User: What is the target, and where does the binder sit on it?

Target sequence: MQNAYRRTSLLLLLAGLLYLTQSAMAGDNDRGVAQETLMKIEIIVEGETAIATLFDTPTGRDFASLLPLSLTLEDYDVIERISDLPRRLSTAQAPDGMTPEAGDITYYAPWGNLAVFAEGRAYARSLIPLGKVDSGLPVLQRHGPLAVQIRVAN

Starting binder sequence: MESEEERRRREEYRQFLEQRLKELREKSAELYRRREAAGGANEEAFDAEEAKINRFTLQTLKELRKL

Predicted complex (target, then binder):
């Protein structure tokens, strides 16, 4: 009955592993559900390009159906760059809202506008994710007005 | 029955909307000053900007009423 080393080590390892996994799981929340990718897009500002991913959602597909677009992104404030769209987008199956982060590409349904976030902001109901900037975010963080072209990436 | 998280998010959204209204009032005051300084020039552009501010204000008030 001299497995005390092995049993003691297993108990300490299991307790340590259980603690670490609980800590990791406690830091992970239900918001970690990945959005499926619809496509890559280019956002071109005065010859400089940001690359973004659109999500495969009813709203994201509806936005994609408008491309290519020429828009003026205006500073709503230091955080948001906004533009009207040619029409309102579908909100079918949209989540209740979101807490935006830098690089989020969104649709704010109550105003019917595209909103690109230079920084994070508090939770907003009816703020609907469209996609996320993958690279070139500083191109979009400049002060507006920004003349942009948005198109499907090749 | 509303959960604590739902109540927190509703209050965060209320604060978001109230901040939006404050910002829109500031934009309206700035538009007035710019219109005055232009001495009657660019009236169509100023009218369009004013209409957008008023639209956003109305839409924000409608959202606030739902809370």
């Amino acid at each position: 009955m001299q497995n005390a080393y092995r049993r003691t080590s297993l108990l300490l390892l299991l307790a340590g592993l259980l603690y670490l996994t609980q800590s990791a799981m406690a830091g992970d929340n239900d918001r970690g559900v990945a959005q499926e990718t619809l496509m890559k897009i280019e956002i071109i500002v005065e010859g400089e390009t940001a690359i973004a991913t659109l999500f495969d959602t009813p709203t994201g597909r509806d936005f994609a159906s408008l491309l290519p677009l020429s828009l003026t992104l205006e500073d709503y404030d230091v955080i948001e760059r906004i533009s009207d769209l040619p029409r309102r987008l579908s909100t079918a199956q949209a989540p209740d809202g979101m807490t935006p982060e830098a690089g989020d590409i969104t649709y704010y349904a109550p105003w019917g506008n595209l909103a690109v976030f230079a920084e994070g902001r508090a939770y907003a109901r009816s703020l609907i994710p469209l996609g996320k900037v993958d690279s070139g975010l500083p191109v979009l963080q400049r002060h507006g007005p920004l003349a942009v072209q948005i198109r499907v990436a090749n | 029955m509303e959960s604590e998280e739902e109540r927190r998010r509703r209050e965060e959204y209320r604060q978001f909307l109230e901040q939006r209204l404050k910002e829109l009032r500031e934009k309206s005051a700035e538009l007035y000053r710019r219109r005055e300084a232009a001495g009657g020039a660019n009236e169509e552009a100023f009218d369009a900007e004013e209409a957008k501010i008023n639209r956003f204000t109305l839409q924000t008030l409608k959202e606030l009423r739902k809370l």

Advisor: The target is a cyclophilin-like domain-containing protein from Pseudomonadota. Its site combines aromatic residues (Y76, Y108, W111), acidic ones (E74, D77, E80, D84) and a loop from R121 to S126. The 67-residue minibinder lays two helices across this surface. All structures and binding effects here are computational predictions, not experimental measurements.

User: Would the binder mutations Y13L, K27I and F56N disrupt binding?

Advisor: Yes, predicted binding is severely disrupted, with no reliable pose. In the starting binder, Y13 hydrogen-bonds to target Y108 and the R125 backbone, K27 bonds to the target's Y76 backbone, and F56 rests against target I82 and W111. Leucine and isoleucine side chains cannot hydrogen-bond, and asparagine offers little nonpolar surface, so any of the three could contribute.

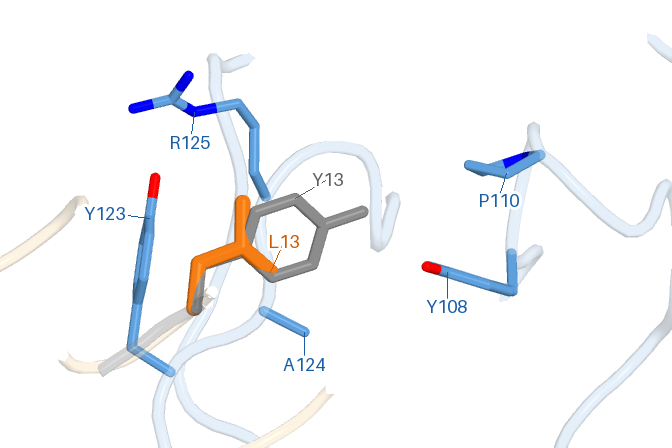
Y13L overlaid on the earlier pose near target Y108 and R125, with the old side chain gray, the new one orange and target residues blue. Dashes in these pictures mark polar contacts in a single prediction; the text counts only contacts that most of the models share.

User: Comment on whether E12Y, F56H and L67I favour or disfavour binding.

Advisor: They strongly disfavour it in the prediction, leaving the binder's placement uncertain. Binder E12 and L67 only graze the target, so suspicion falls on F56H in helix 2, whose smaller, more polar ring may cover target I82 and W111 poorly.

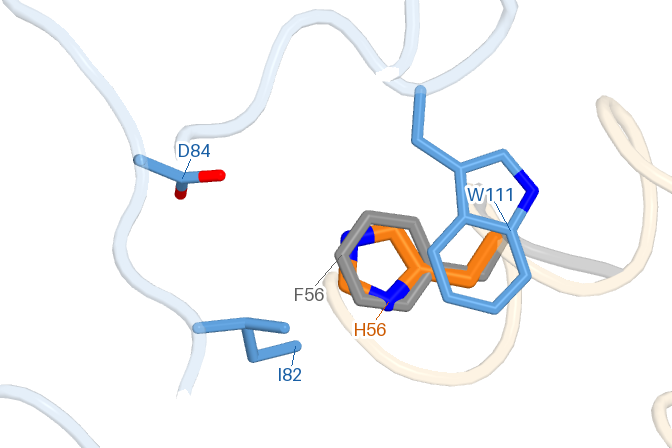
F56H overlaid on the earlier pose near target I82, D84 and W111.

User: If I introduce R20S, L24I and R55A, what happens to binding?

Advisor: Predicted binding decreases sharply, and no dependable pose emerges. Binder R20 originally pairs with target E80 and lies against Y76 and W111, while binder R55 pairs with target D84. Removing both salt bridges plausibly matters more than reshaping the lightly engaged L24.

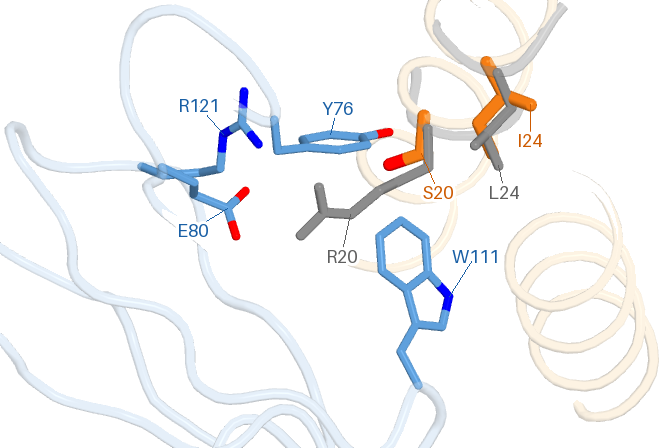
R20S and L24I overlaid on the earlier pose near target Y76, E80 and W111.

User: Would E12F, Y13W and Q59W disrupt binding?

Advisor: Yes, modelled binding is far worse. Binder positions 12 and 13 face the target loop, and Q59 rests on target P110 and W111. Three larger side chains may crowd the interface, though there is no trustworthy pose to confirm it.

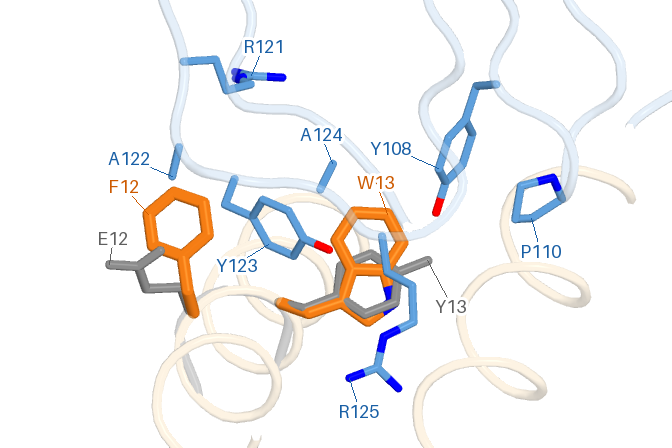
Y13W and E12F overlaid on the earlier pose near target Y108, Y123 and R125.

User: Do R9S and L24F favour or disfavour binding?

Advisor: They heavily disfavour predicted binding, and the pose is unresolved. Serine may be too short to replace binder R9 against target Y123, while phenylalanine may not fit where binder L24 skims target Y76 and W111.

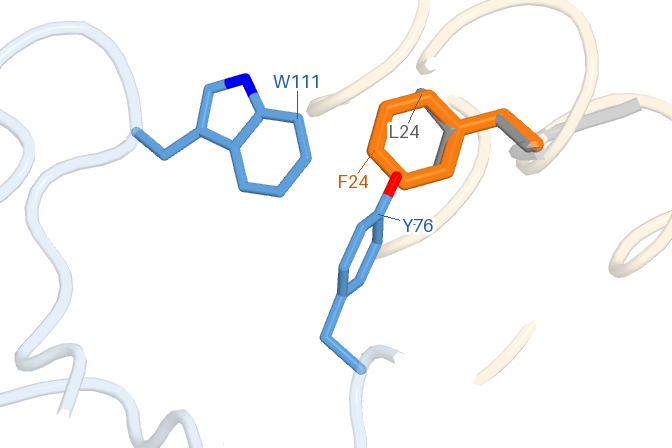
L24F overlaid on the earlier pose near target Y76 and W111.

User: What happens with R20F and Q59W?

Advisor: Computed binding drops steeply, without a credible pose. Phenylalanine cannot reproduce binder R20's salt bridge to target E80, and tryptophan adds bulk beside target P110 and W111. Their effects cannot be separated.

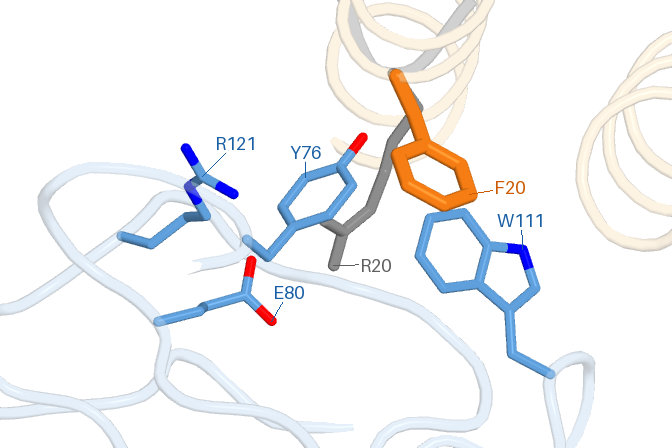
R20F overlaid on the earlier pose near target Y76, E80 and W111.

User: Would R10I, E23D and L67F disrupt binding?

Advisor: Yes, binding is predicted to suffer badly, with no clear placement. Binder E23 hydrogen-bonds to target Y76, and the shorter aspartate may not reach. Binder R10 and L67 only brush target R125, so their contacts explain little.

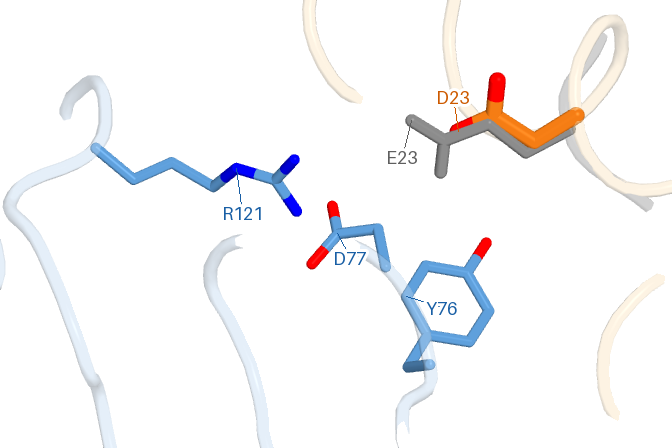
E23D overlaid on the earlier pose near target Y76 and D77.

User: Comment on whether Y13E, F16W and K27S favour binding.

Advisor: They strongly disfavour modelled binding, and the pose is unreliable. Binder F16 nestles among target Y108, R121 and A124, where tryptophan may be too large. The mutant also gives up Y13's ring against the target loop and K27's reach to target Y76.

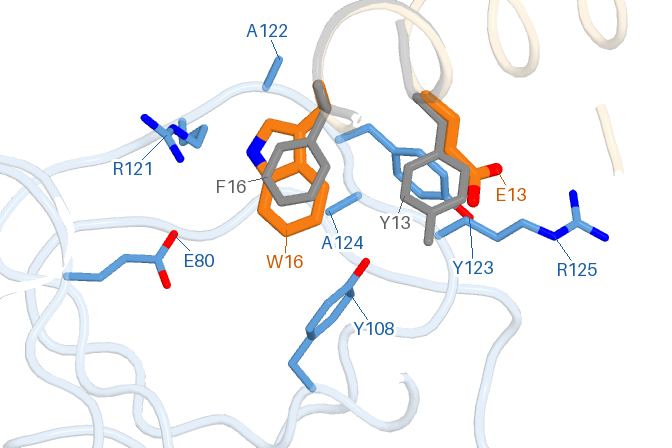
F16W and Y13E near target Y108, R121, A124 and R125.

User: Suppose I introduce R9W, E23R and E63N. What happens?

Advisor: Predicted binding falls a long way. The original binder residues touch target Y123, Y76 and P110, respectively. Arginine at 23 might seem to suit nearby target D77, but without a dependable pose the cause of the loss stays unclear.

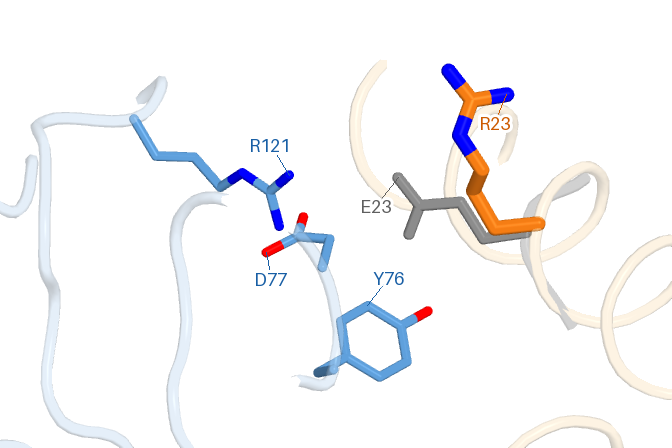
E23R overlaid on the earlier pose near target Y76, D77 and R121.

User: Would Y13M, K27F and F56V disrupt binding?

Advisor: Yes, the prediction is much worse, with no settled pose. Binder positions 13 and 27 lose their polar groups for bonding to the target backbone, and valine probably covers less of target W111.

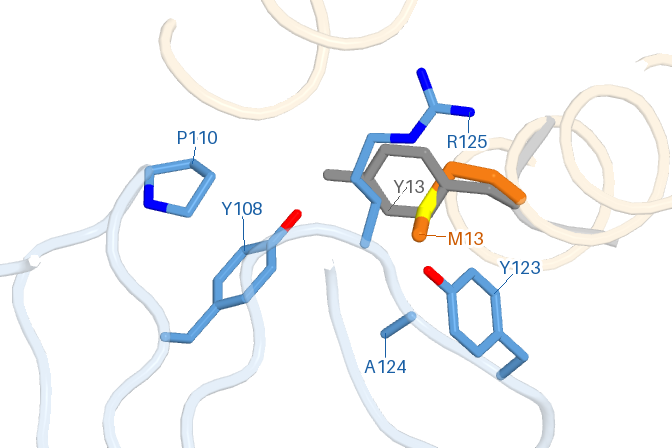
Y13M overlaid on the earlier pose near target Y108, A124 and R125.

User: Do R9K and Y13T favour or disfavour binding?

Advisor: They strongly favour predicted binding, and this mutant replaces the starting design as the running best. Binder K9 still lies against target Y123, but without R9's close approach to the like-charged target R31. T13 keeps the hydrogen bond to the target's R125 backbone while giving up Y108 and A124.

Binder E12 now contacts target A122 and Y123 and bonds to the Y123 backbone. On helix 2, R55 loses its salt bridge to target D84, and F56 loses touch with target I82. Less repulsion and a closer fit to the loop may explain the gain, but neither mutation is tested alone.

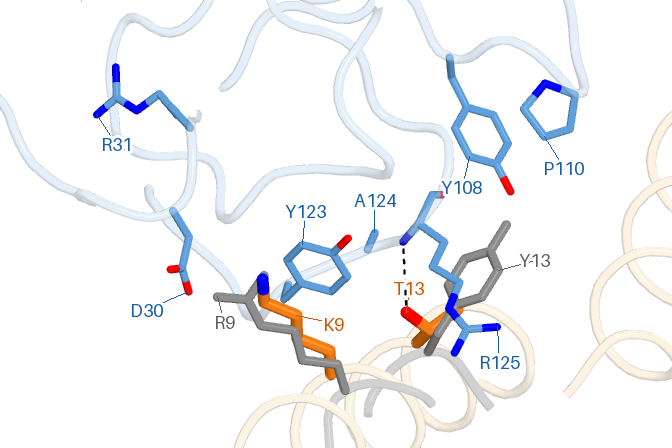
Y13T and R9K near target R31, Y108, Y123 and R125.

User: With those carried forward, what happens if I add E5Q, E23R and F56D?

Advisor: Binding is expected to decrease greatly, and the pose becomes uncertain. Aspartate replaces a ring against target W111 with a negative charge near target D84, probably a poor match. E23R alters a hydrogen-bond partner of target Y76, while binder E5 has no stable contact to lose.

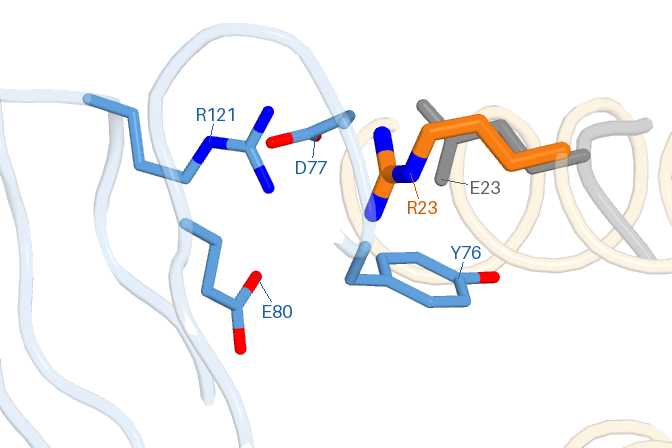
E23R overlaid on the earlier pose near target Y76, D77 and E80.

User: Would K9L, E63R and K66Q disrupt binding?

Advisor: Yes, predicted binding falls far below the running best, with no reliable placement. Binder K9 and E63 rest on target Y123 and P110, respectively, and K66 grazes target R125. Reversing the charge at 63 might repel R125, but the contacts do not settle it.

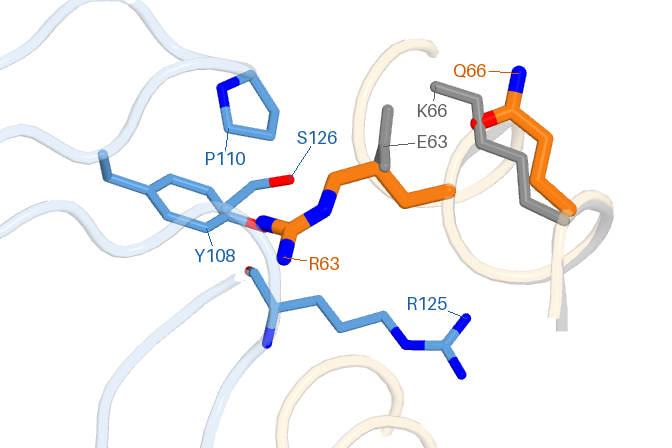
E63R and K66Q overlaid on the earlier pose near target P110 and R125.

User: Comment on whether F16Q, K27Y and K66E favour binding.

Advisor: They greatly disfavour computed binding, leaving no convincing pose. Glutamine removes the binder's ring from among target Y108, R121 and A124, and tyrosine may not reproduce K27's bond to the target's Y76 backbone. Binder K66 is more peripheral.

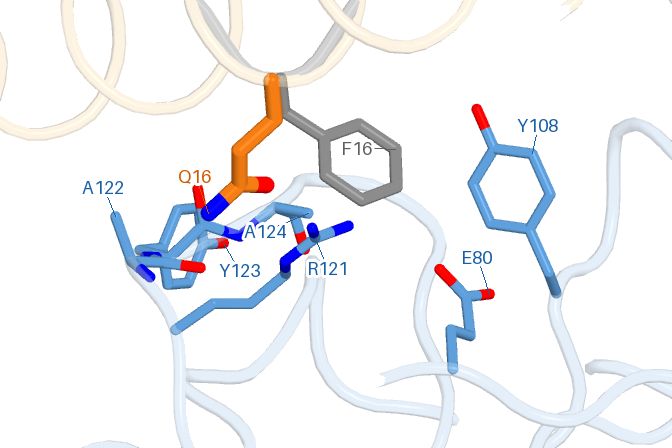
F16Q overlaid on the earlier pose near target Y108, R121 and A124.

User: What happens when R20K, K27R and F56Y go in?

Advisor: Predicted binding increases, making this the running best. Binder K20 keeps the salt bridge to target E80 and the contacts with Y76, Y108 and W111, without the close like charge of target R121. R27 stays against target Y76, switches its hydrogen bond to the D75 backbone and gains a salt bridge to E74. Y56 stays on target W111 and adds a hydrogen bond to D84.

Binder E23 loses its hydrogen bond to target Y76, but also its unfavourable closeness to D77. Keeping the packing while improving polar partners probably helps, though the credit belongs to the three mutations together.

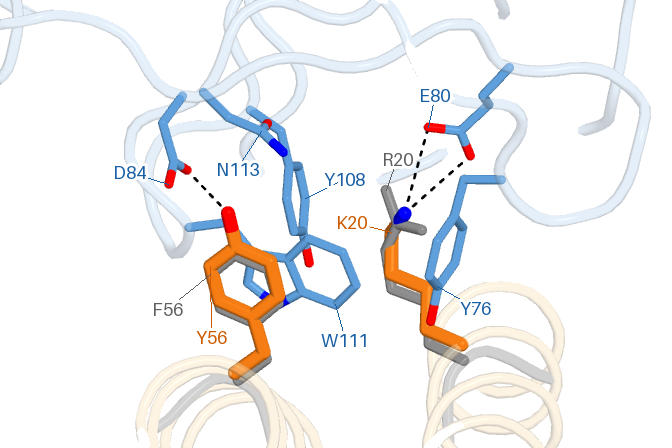
R20K and F56Y near target Y76, E80, D84 and W111.

User: Would adding L58K and Q59A to that design disrupt binding?

Advisor: No, predicted binding looks undisturbed, and the running best stays as it is. Binder position 58 makes no lasting target contact either way. A59 only skims target P110 and W111, suggesting that Q59's packing against P110 contributes little.

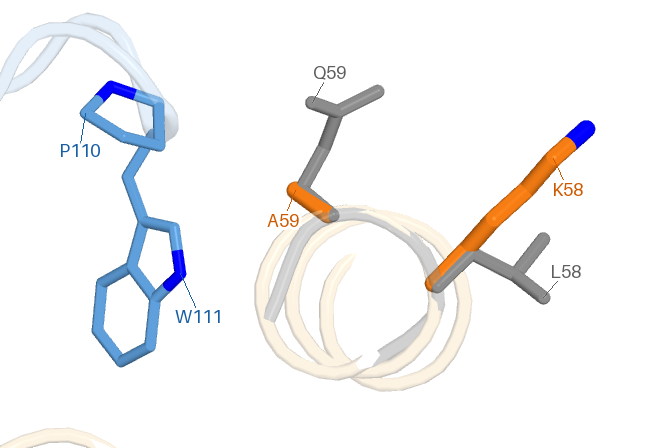
Q59A and L58K near target P110 and W111, with the old binder overlaid on the new pose.

User: Which design is best overall?

Advisor: The one carrying R9K, Y13T, R20K, K27R and F56Y. Its predicted binding is far better than the starting design's, and its interface is confidently modelled.

Final sequence: MESEEERRKREETRQFLEQKLKELRERSAELYRRREAAGGANEEAFDAEEAKINRYTLQTLKELRKL

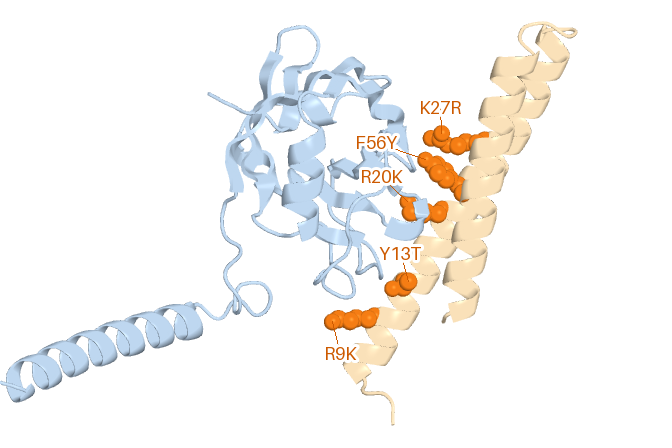
The final complex, with the target pale blue, the binder pale orange and side chains that differ from the start as orange spheres.

User: What does this target want from a binder?

Advisor: Along the target loop, the predictions favour binder K9 against Y123, E12 and a small polar T13 bonding to the backbone, and F16's ring beside target Y108. At the acidic patch they favour long, positive side chains: K20 for target E80 and R27 for target E74, both also lying against Y76. On helix 2, they favour Y56 spanning target W111 and D84, with T60 bonding to W111, K52 pairing with D84 and E63 resting on P110. Positions 58 and 59 look more tolerant, though both mutants with tryptophan at 59 fare badly.

The predictions argue against losing the positive charge at binder positions 9, 20 or 27, replacing the six-membered ring at 16 or 56, or adding bulky aromatics to the interface. Every mutant combines mutations, so these single-position preferences remain inferences.